Q: Which surface of the target does the binder cover?

A: The target is a putative galacturonate locus repressor from Bacilli, possibly shown as a single domain. The covered surface combines a greasy strand, helix faces that mix small, polar and oily residues, and loops that add an aromatic ring and some charge. The binder is a 63-residue miniprotein. Structures and outcomes here are all computed; nobody has measured binding.

Target sequence: MAVTLKDIARECGVSYSTVSKALKDSPLVTEATKRKIKEKAEQMNYIPNNSARSLVSNRSNTIGLIWPAVDRVAITTLASQINQALKKEGYFMVVSIEDPITAAQKFLELRFDGVIVFDEGEHTTLPTKITKNIPVVAYGVERELDYPIINVNHDLAMKQAIDALIHKGYHQVDYFGDLHTNDIRQIVKKDTFIRHCKQRRITYRMVDSGGLSEESASRAMKSFLANHDLNGGVVCGSYDITMGLLHHVKDTKQTPMIFSYDHIDQFNSIDTPIHSVGVPSHFIAQKLVDVLVDTIETNKVNRSVIQLKPQINYR

Starting binder sequence: LTFFVSFPSDATDEDIDAIEDEILAQLTPEQQKKFRKQYPRARRFLKKVPKSEWPNFIFIFDV

Here is the predicted structure of the unmutated complex.
Amino acid sequence: MAVTLKDIARECGVSYSTVSKALKDSPLVTEATKRKIKEKAEQMNYIPNNSARSLVSNRSNTIGLIWPAVDRVAITTLASQINQALKKEGYFMVVSIEDPITAAQKFLELRFDGVIVFDEGEHTTLPTKITKNIPVVAYGVERELDYPIINVNHDLAMKQAIDALIHKGYHQVDYFGDLHTNDIRQIVKKDTFIRHCKQRRITYRMVDSGGLSEESASRAMKSFLANHDLNGGVVCGSYDITMGLLHHVKDTKQTPMIFSYDHIDQFNSIDTPIHSVGVPSHFIAQKLVDVLVDTIETNKVNRSVIQLKPQINYR
Amino acid sequence: LTFFVSFPSDATDEDIDAIEDEILAQLTPEQQKKFRKQYPRARRFLKKVPKSEWPNFIFIFDV
Repeated sequence: MAVTLKDIARECGVSYSTVSKALKDSPLVTEATKRKIKEKAEQMNYIPNNSARSLVSNRSNTIGLIWPAVDRVAITTLASQINQALKKEGYFMVVSIEDPITAAQKFLELRFDGVIVFDEGEHTTLPTKITKNIPVVAYGVERELDYPIINVNHDLAMKQAIDALIHKGYHQVDYFGDLHTNDIRQIVKKDTFIRHCKQRRITYRMVDSGGLSEESASRAMKSFLANHDLNGGVVCGSYDITMGLLHHVKDTKQTPMIFSYDHIDQFNSIDTPIHSVGVPSHFIAQKLVDVLVDTIETNKVNRSVIQLKPQINYR
Repeated sequence: LTFFVSFPSDATDEDIDAIEDEILAQLTPEQQKKFRKQYPRARRFLKKVPKSEWPNFIFIFDV
């Protein structure tokens, strides 16, 4: 619909009517012209309204991704890597950014082969009437469900980051992140940081980024540096928050030692050393796909929660 | 109403706006209200994705 028959017609150098007839398999269009138009439509990822039925004849080879419309680089990086891993297994990926239960019900109706769901809290829990009829794997769930769950071991990740800072001789560590967010993964990171600092009896500060965006983090860091200094060790809650810090890093007395979620390759192009915290995102993606494909192929539901082992990438 | 959208790697912001307008013109007022909530979310998702990968993402809309 947004990619229209007019777009296909333009790319093929034919009329709109010819494209419409070709896609309806009309005998008024030559087989050579039908093939050209159908190949171009596939290249453009054109899918007619209700075309998922043509994808679903007996095996759709299609996976639904229920993904939050969160404006964070790490989330879209993970989605891209899931797509790459699925493609290697011969699956198309369709993304829903709407209500998880509505999306999952639609995927079931369309006979998709499986679902990957990002947890946004209790409203993300899919009903058993859906999950008993379509393979599901979840990412980032802090509770048990009746379908497999892949998580990051945030306790170990924070332990690794804080221990590294203590080893370097820092007696005070700071957390820079959204302290008032409803994002469950950011809440877990914040709470885990506090817990480990208290267990080690080290001095710490909680610095509010004023939101999850680079822009809000930049404004918050500017305000913080007007009255304070950030010259020790800092753990940042996400890539986007760290990018906001970097707007002002030259205004610190000394460049802080910076540890950041997320463990993504985008940090490799940053001149200031940023040590990645957590599980490499490509490994998360591969694990999600491996578990889902195994469930599809065996028809056996593994209800285990898998806690992936984090590692620091020092730079 | 259920439909699917993907975006070419060379789509400009103007192209994305034109696609939105074409879709809206085909919807009832109630469907337009739902779509106006969904489409900006897909746009925000794409801004964090390299343009070379845009054609690989197929978005489902249910209005």

Q: How does the starting design sit there?

A: Binder Phe57, Ile58, Phe59 and Ile60 lie along target strand residues Met93 to Ser96, with backbone hydrogen bonds from Ile58 and Ile60 to Val95. Phe4 covers target Ala52 and Val94, and Phe45 covers Trp67, Thr76 and Ala79. Around them, Arg41 hydrogen-bonds to the backbone of Ile97, Lys48 pairs with Asp240, and Glu53 hydrogen-bonds to Ser80. Asp62 sits near Glu98, a like charge. This design is the first baseline.

Q: What happens with p.Glu53Phe + p.Phe59Ala + p.Asp62Ile, one change in the third helix and two in the second strand?

A: The prediction is a large loss, and the baseline stays. Before the changes, Glu53 bonds to target Ser80, Phe59 covers Val95 and Asp62 faces Glu98. Afterwards the model cannot place the binder reliably, so no new contacts can be read. Phenylalanine's side chain cannot replace glutamate's hydrogen bond, which may contribute, but the three changes are not separated.

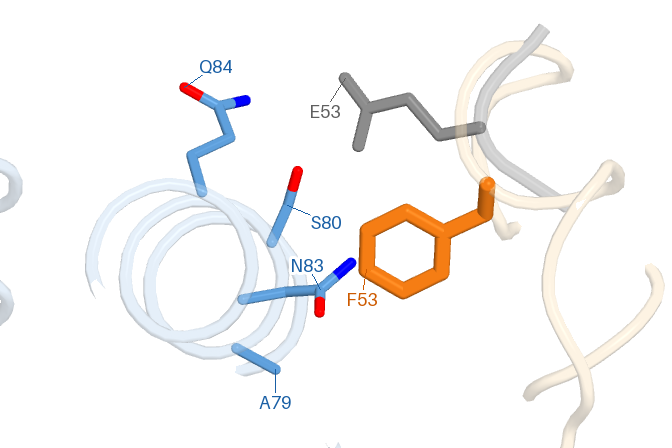
The old side chain is gray, the new one orange and the target blue: p.Glu53Phe, laid onto the earlier pose, near target Ser80 and Gln84. Here and below, any dashes link polar atoms that lie close in one sampled model; the text follows the consensus of the predictions, so the two can differ.

Q: And p.Ala42Asn + p.Glu53Ala, in the second and third helices?

A: This candidate falls far behind in the prediction, so the baseline is unchanged. Ala42 only grazes target Ile97, while Glu53 holds the hydrogen bond to Ser80. Alanine's side chain cannot make that bond, a likely part of the loss, though Asn42 may share the blame. Again, the computed placement is too uncertain to show what replaces the old contacts.

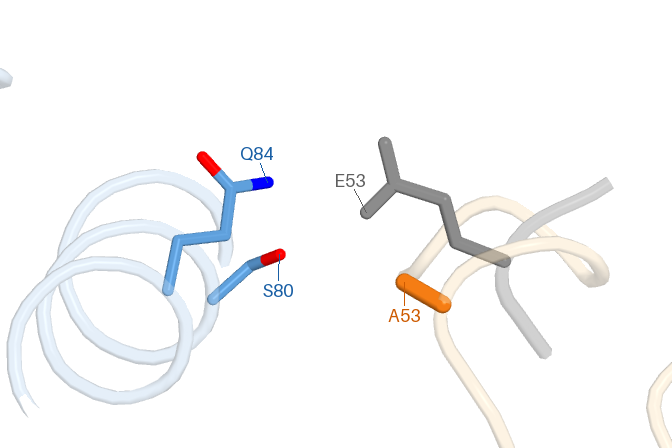
p.Glu53Ala, close to target Ser80 and Gln84.

Q: What do two aromatic changes do, p.Lys48Tyr in the second helix and p.Phe57Trp in the loop before the second strand?

A: The predicted effect is essentially nil, and the baseline is kept. Tyr48 still covers target Asp71, Val73 and Thr76, but lacks lysine's salt bridge with Asp240 and its backbone hydrogen bond to Thr76. Trp57 keeps Ala79, Ser80, Met93 and Val95, plausibly because it is also a large aromatic. The pose shifts, costing Phe4 its contact with Ala52 and Phe45 its contacts with Thr76 and Ala79.

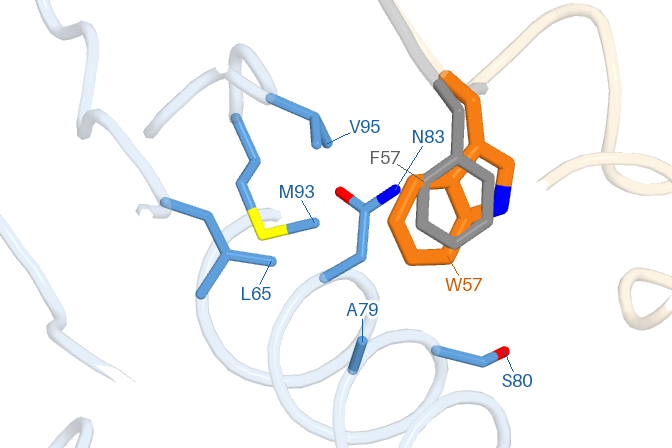
p.Phe57Trp, beside target Ala79, Ser80, Met93 and Val95.

Q: How does p.Glu53Arg + p.Phe57Ser fare, at the end of the third helix and in the loop after it?

A: It is strongly disfavored by the calculation and is not carried forward. The baseline's Glu53 bonds to target Ser80, and its Phe57 covers Ala79, Ser80, Met93 and Val95. Serine is too small and polar to fill phenylalanine's greasy role, a probable factor. The charge reversal at 53 comes with it, however, and no dependable pose emerges to tell them apart.

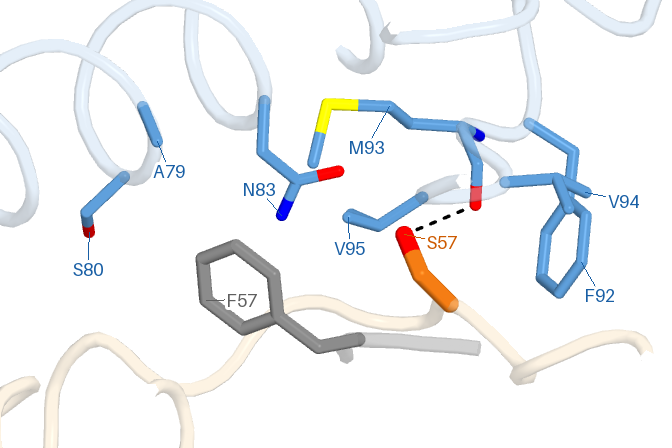
p.Phe57Ser, with target Ala79, Ser80, Met93 and Val95 nearby.

Q: What of p.Val5Met + p.Ile60Gln, one change in each binder strand?

A: Predicted affinity is much lower, and the baseline holds. Val5 has no steady contact with the target. Ile60 covers target Val94, Ser96 and Phe107, and its backbone bonds to Val95. Glutamine puts a polar side chain into that mostly oily setting, which may explain part of the loss. The candidate's own contacts remain unknown because its placement is unreliable.

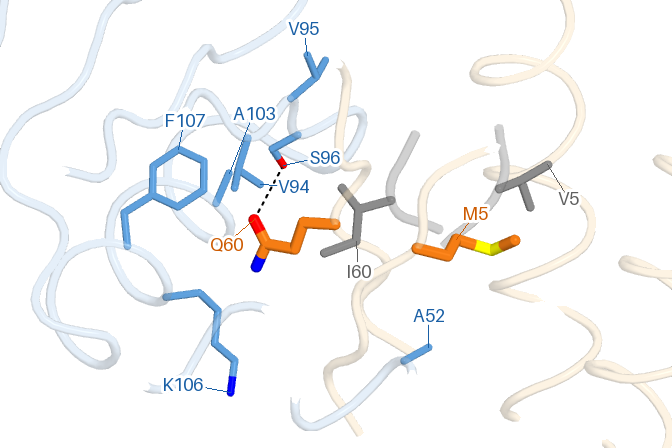
p.Ile60Gln and p.Val5Met, with target Val94, Ser96 and Phe107.

Q: Is valine treated differently at that position, in p.Phe3His + p.Ile23Leu + p.Ile60Val?

A: The candidate comes out behind in the prediction, and the baseline remains. Val60 keeps every listed contact: Val94, Ser96, Phe107 and the backbone bond to Val95. Residue 3 in the first strand and residue 23 in the first helix have no steady target contact before or after. The contacts therefore do not explain the loss, and it cannot be assigned to any one change.

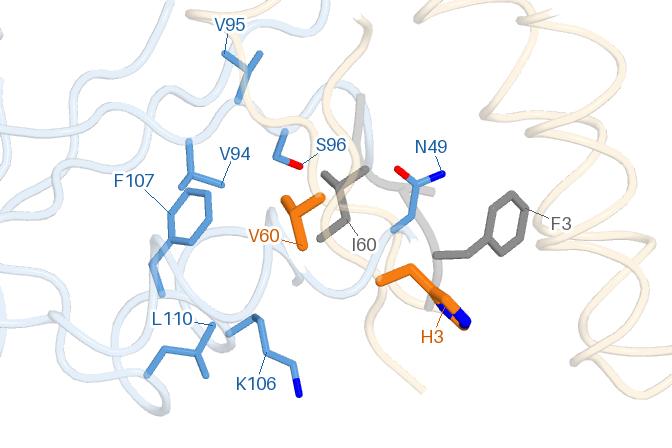
p.Ile60Val and p.Phe3His, with target Val94, Ser96 and Phe107.

Q: What follows from p.Ser6Ala + p.Arg44Glu + p.Phe59Tyr, in a loop, the second helix and the second strand?

A: A predicted loss follows, so none of the three is adopted. Residue 6 lacks steady target contact either way, and Tyr59 still covers Val95. Arg44 grazes target Asp71, whereas Glu44 grazes Val70. An acid is a poor match for a neighborhood containing Asp71, which may matter. The pose also shifts, and Lys48 loses its salt bridge with Asp240, so the cause stays open.

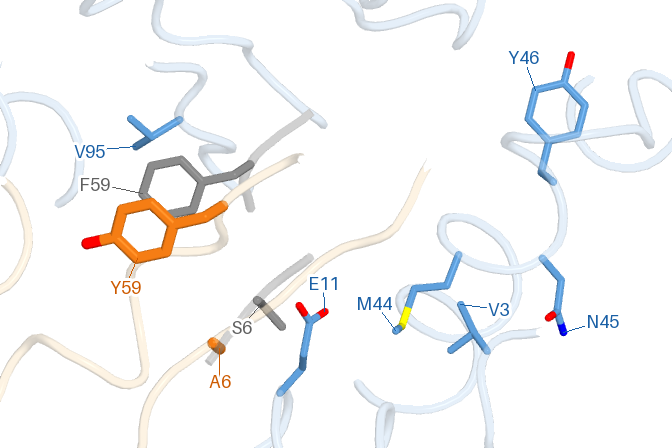
p.Ser6Ala and p.Phe59Tyr, with target Tyr46 and Val95 among the residues drawn.

Q: What about p.Phe45Ile + p.Ile58Trp + p.Asp62Asn, in the second helix and second strand?

A: This candidate is favored by the calculation and becomes the new baseline, carrying all three changes. Ile45 keeps target Trp67 but gives up Thr76 and Ala79. Trp58 retains Val94 and the backbone bond to Val95. Asn62 lightly touches Glu98 and Lys106, and removing the like charge beside Glu98 may help. As the pose shifts, Phe4 trades Ala52 for Phe112, while Arg41 leaves Ile97 to bond with the backbone of Ala69 and pair with Asp71. Credit belongs to the set.

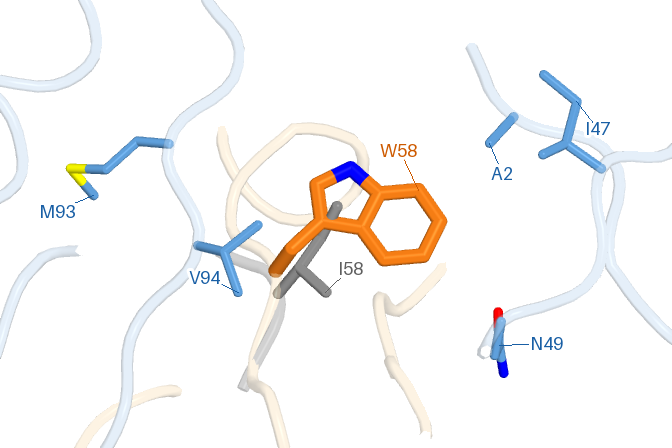
p.Ile58Trp, with target Met93 and Val94 nearby.

Q: Against this baseline, what does p.Val5Gln + p.Pro50Thr + p.Ile60Val do, in the two strands and a loop?

A: The predicted effect is strongly negative, and the baseline stands. Residue 5 has no steady target contact in either model, while Thr50 loses proline's faint touch on Ser80. The binder settles in a different pose: Val60 now meets target Asn83 and Met93, not Val94, Ser96 and Phe107, and its backbone bond to Val95 is gone. That relocation probably underlies the loss, but which change prompts it is unclear.

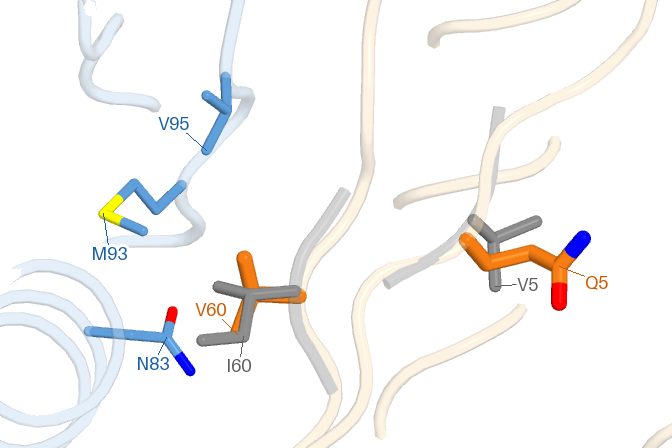
p.Ile60Val and p.Val5Gln, with the old binder laid onto the new pose, near target Asn83, Met93 and Val95.

Q: What does p.Lys48Ser + p.Trp58Ile do, in the second helix and second strand?

A: It brings a predicted gain, so Ser48 and Ile58 both enter the baseline. Lys48 merely rests against target Thr76 in the previous model; Ser48 touches it and adds a hydrogen bond. A small polar side chain plausibly suits that threonine. Ile58, the starting residue at this position, keeps tryptophan's contact with Val94 and the backbone bond to Val95. The pose shifts, and the two changes are not tested apart.

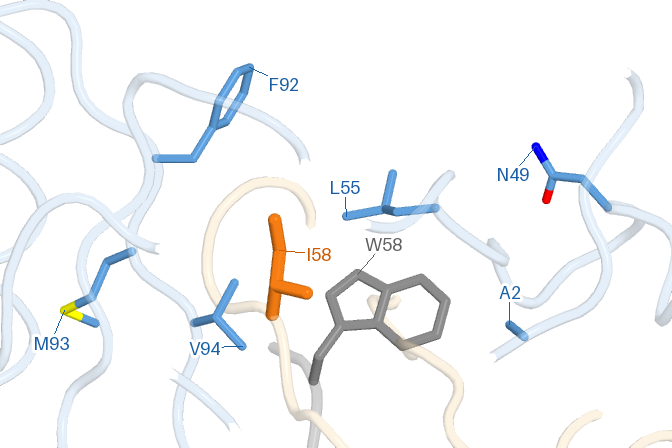
p.Trp58Ile, with target Phe92, Met93 and Val94.

Q: How does p.Glu22Gln + p.Val49Tyr compare, in the first helix and the loop after the second?

A: It comes out far behind in the prediction, and the baseline is retained. Glu22 only brushes target Asn50 and Ser51, while Val49 rests on Thr76. Tyrosine is much larger than valine and may not fit there. No trustworthy placement results, so that remains a guess, and the loss of charge at 22 could also contribute.

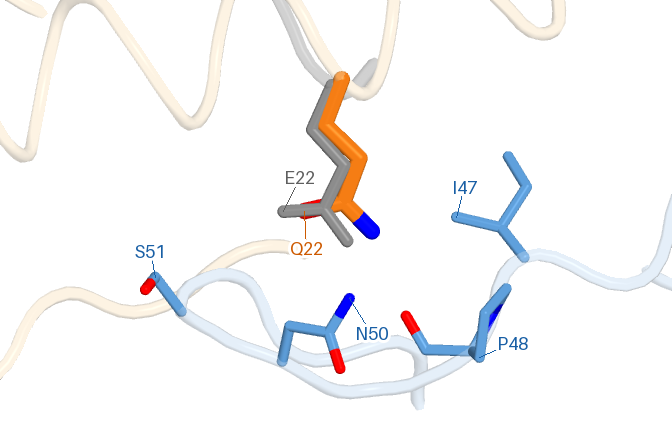
p.Glu22Gln, laid onto the earlier pose, near target Asn50 and Ser51.

Q: Do p.Val5Ile + p.Pro8Leu, in the first strand and the loop after it, alter the prediction?

A: They do: predicted affinity is lower, and neither change is kept. Val5 has only a faint touch on target Arg53, which Ile5 loses. Residue 8 has no steady contact before or after. The pose shifts, but these contacts are too slight to explain the result.

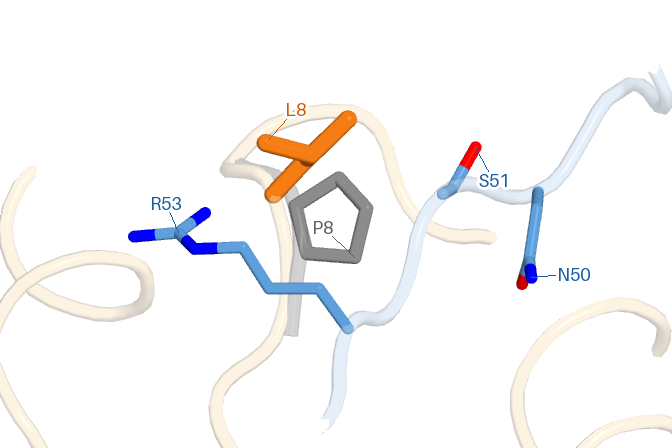
p.Pro8Leu, with the old binder laid onto the new pose, near target Asn50, Ser51 and Arg53.

Q: What comes of p.Phe4Met + p.Ser6Ile + p.Arg41Ile, in the first strand, the next loop and the second helix?

A: The candidate is disfavored by the calculation, leaving the baseline in place. Met4 keeps target Phe112 but loses Leu55 and Val94, and Ile6 loses faint touches on Ser51 and Arg53. Arg41 gives up hydrogen bonds to the backbone of Pro68 and Ala69 and its salt bridge with Asp71; Ile41 covers Ile97 instead. Uncharged isoleucine cannot restore that salt bridge, a likely cost. In the shifted pose, Thr2 gains a hydrogen bond to Lys106, while Phe57 loses Trp67 and Val95.

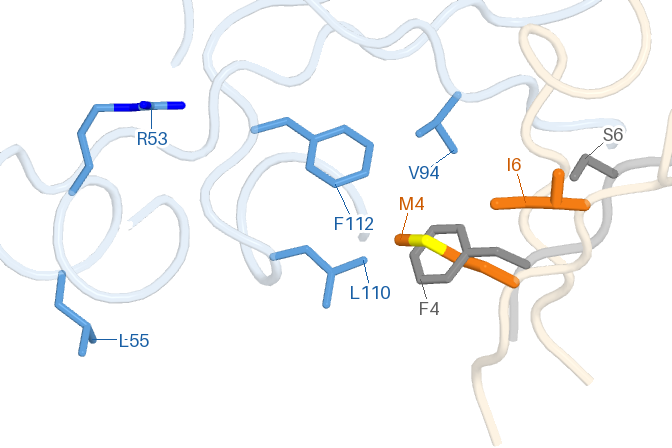
p.Phe4Met and p.Ser6Ile, with target Leu55, Val94 and Phe112.

Q: What is the effect of p.Ile19Val + p.Ala42Leu + p.Val49Gly, spread over the first two helices and a loop?

A: The predicted effect is negative, and the baseline does not move. Val19 loses isoleucine's contact with target Ser51, Leu42 loses a faint touch on Ile97, and Gly49 barely reaches Thr76. Glycine has almost no side chain to offer, which probably weakens that spot. The pose shifts too: Ser48 no longer rests on Thr76, nor Ile58 on Val94. Phe57 exchanges Val95 for Thr76 and Ser80.

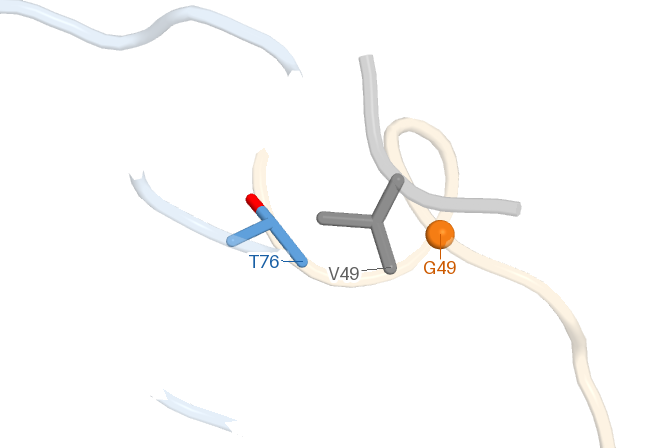
p.Val49Gly, beside target Thr76.

Q: And p.Phe4Leu + p.Gln26Lys + p.Ser48Asn, in the first strand and the first two helices?

A: There is a predicted loss, and the baseline survives. Leu4 only grazes target Val94, without phenylalanine's contacts with Leu55 and Phe112; its smaller, non-aromatic side chain may be one reason. Residue 26 lacks steady contact throughout. Asn48 keeps the hydrogen bond to Thr76 and adds Val73. Elsewhere, Arg41 swaps Ala69's backbone and Asp71 for Ile97, and Ile45 loses Trp67.

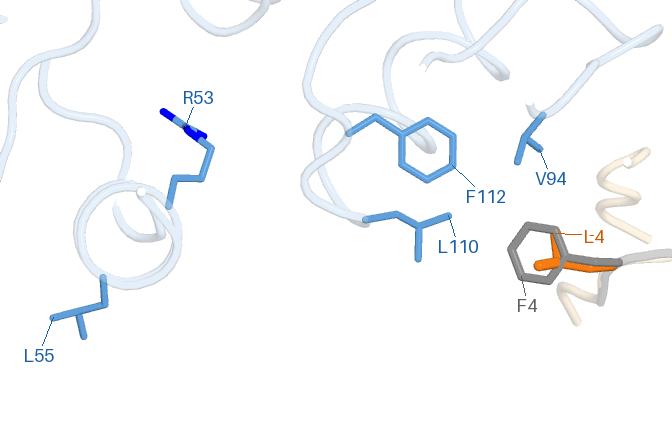
p.Phe4Leu, with target Leu55, Val94 and Phe112.

Q: Which design is the overall best?

A: It is the baseline that carries p.Phe45Ile + p.Lys48Ser + p.Asp62Asn relative to the start, with Ile58 back in place. Its predicted gain over the starting design is large, and its modelled interface is confident.

Final binder sequence: LTFFVSFPSDATDEDIDAIEDEILAQLTPEQQKKFRKQYPRARRILKSVPKSEWPNFIFIFNV

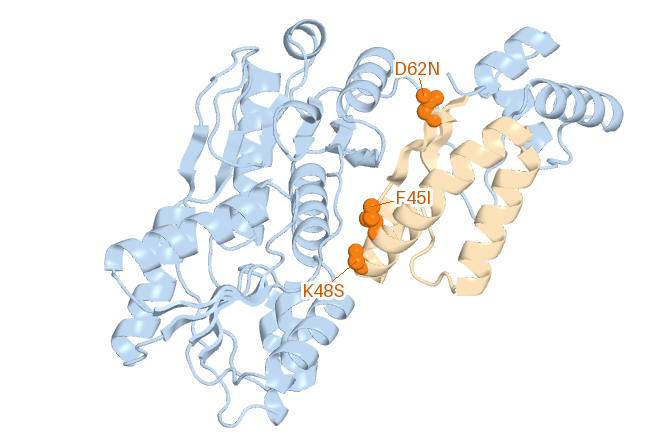
The whole final complex, with the target pale blue, the binder pale orange and the side chains that differ from the start as orange spheres.

Q: What does this target want from a binder?

A: The predictions favor an oily second strand along target Met93 to Ser96. Ile58 and Ile60 fit there, Phe59 covers Val95, and a large aromatic belongs at 57, where tryptophan is tolerated but serine appears in a much weaker candidate. Position 60 looks demanding: glutamine and valine both occur only in losing sets. Phe4 should probably stay aromatic, since methionine and leucine each lose contacts.

Around that core, the predictions favor Glu53 facing Ser80 and Gln84; phenylalanine, alanine and arginine there all accompany large losses. They also favor Arg41 near Asp71, small polar Ser48 beside Thr76, and mid-sized Val49, with tyrosine and glycine both in losing sets. Ile45 against Trp67 and uncharged Asn62 near Glu98 belong to a favored set.

It seems wise to avoid acids near Asp71 and Glu98, and polar side chains against the greasy strand. Changes away from the interface are not automatically safe either, as every set touching Val5 loses. Nearly all of this rests on changes made together, so each lesson about a single position remains provisional.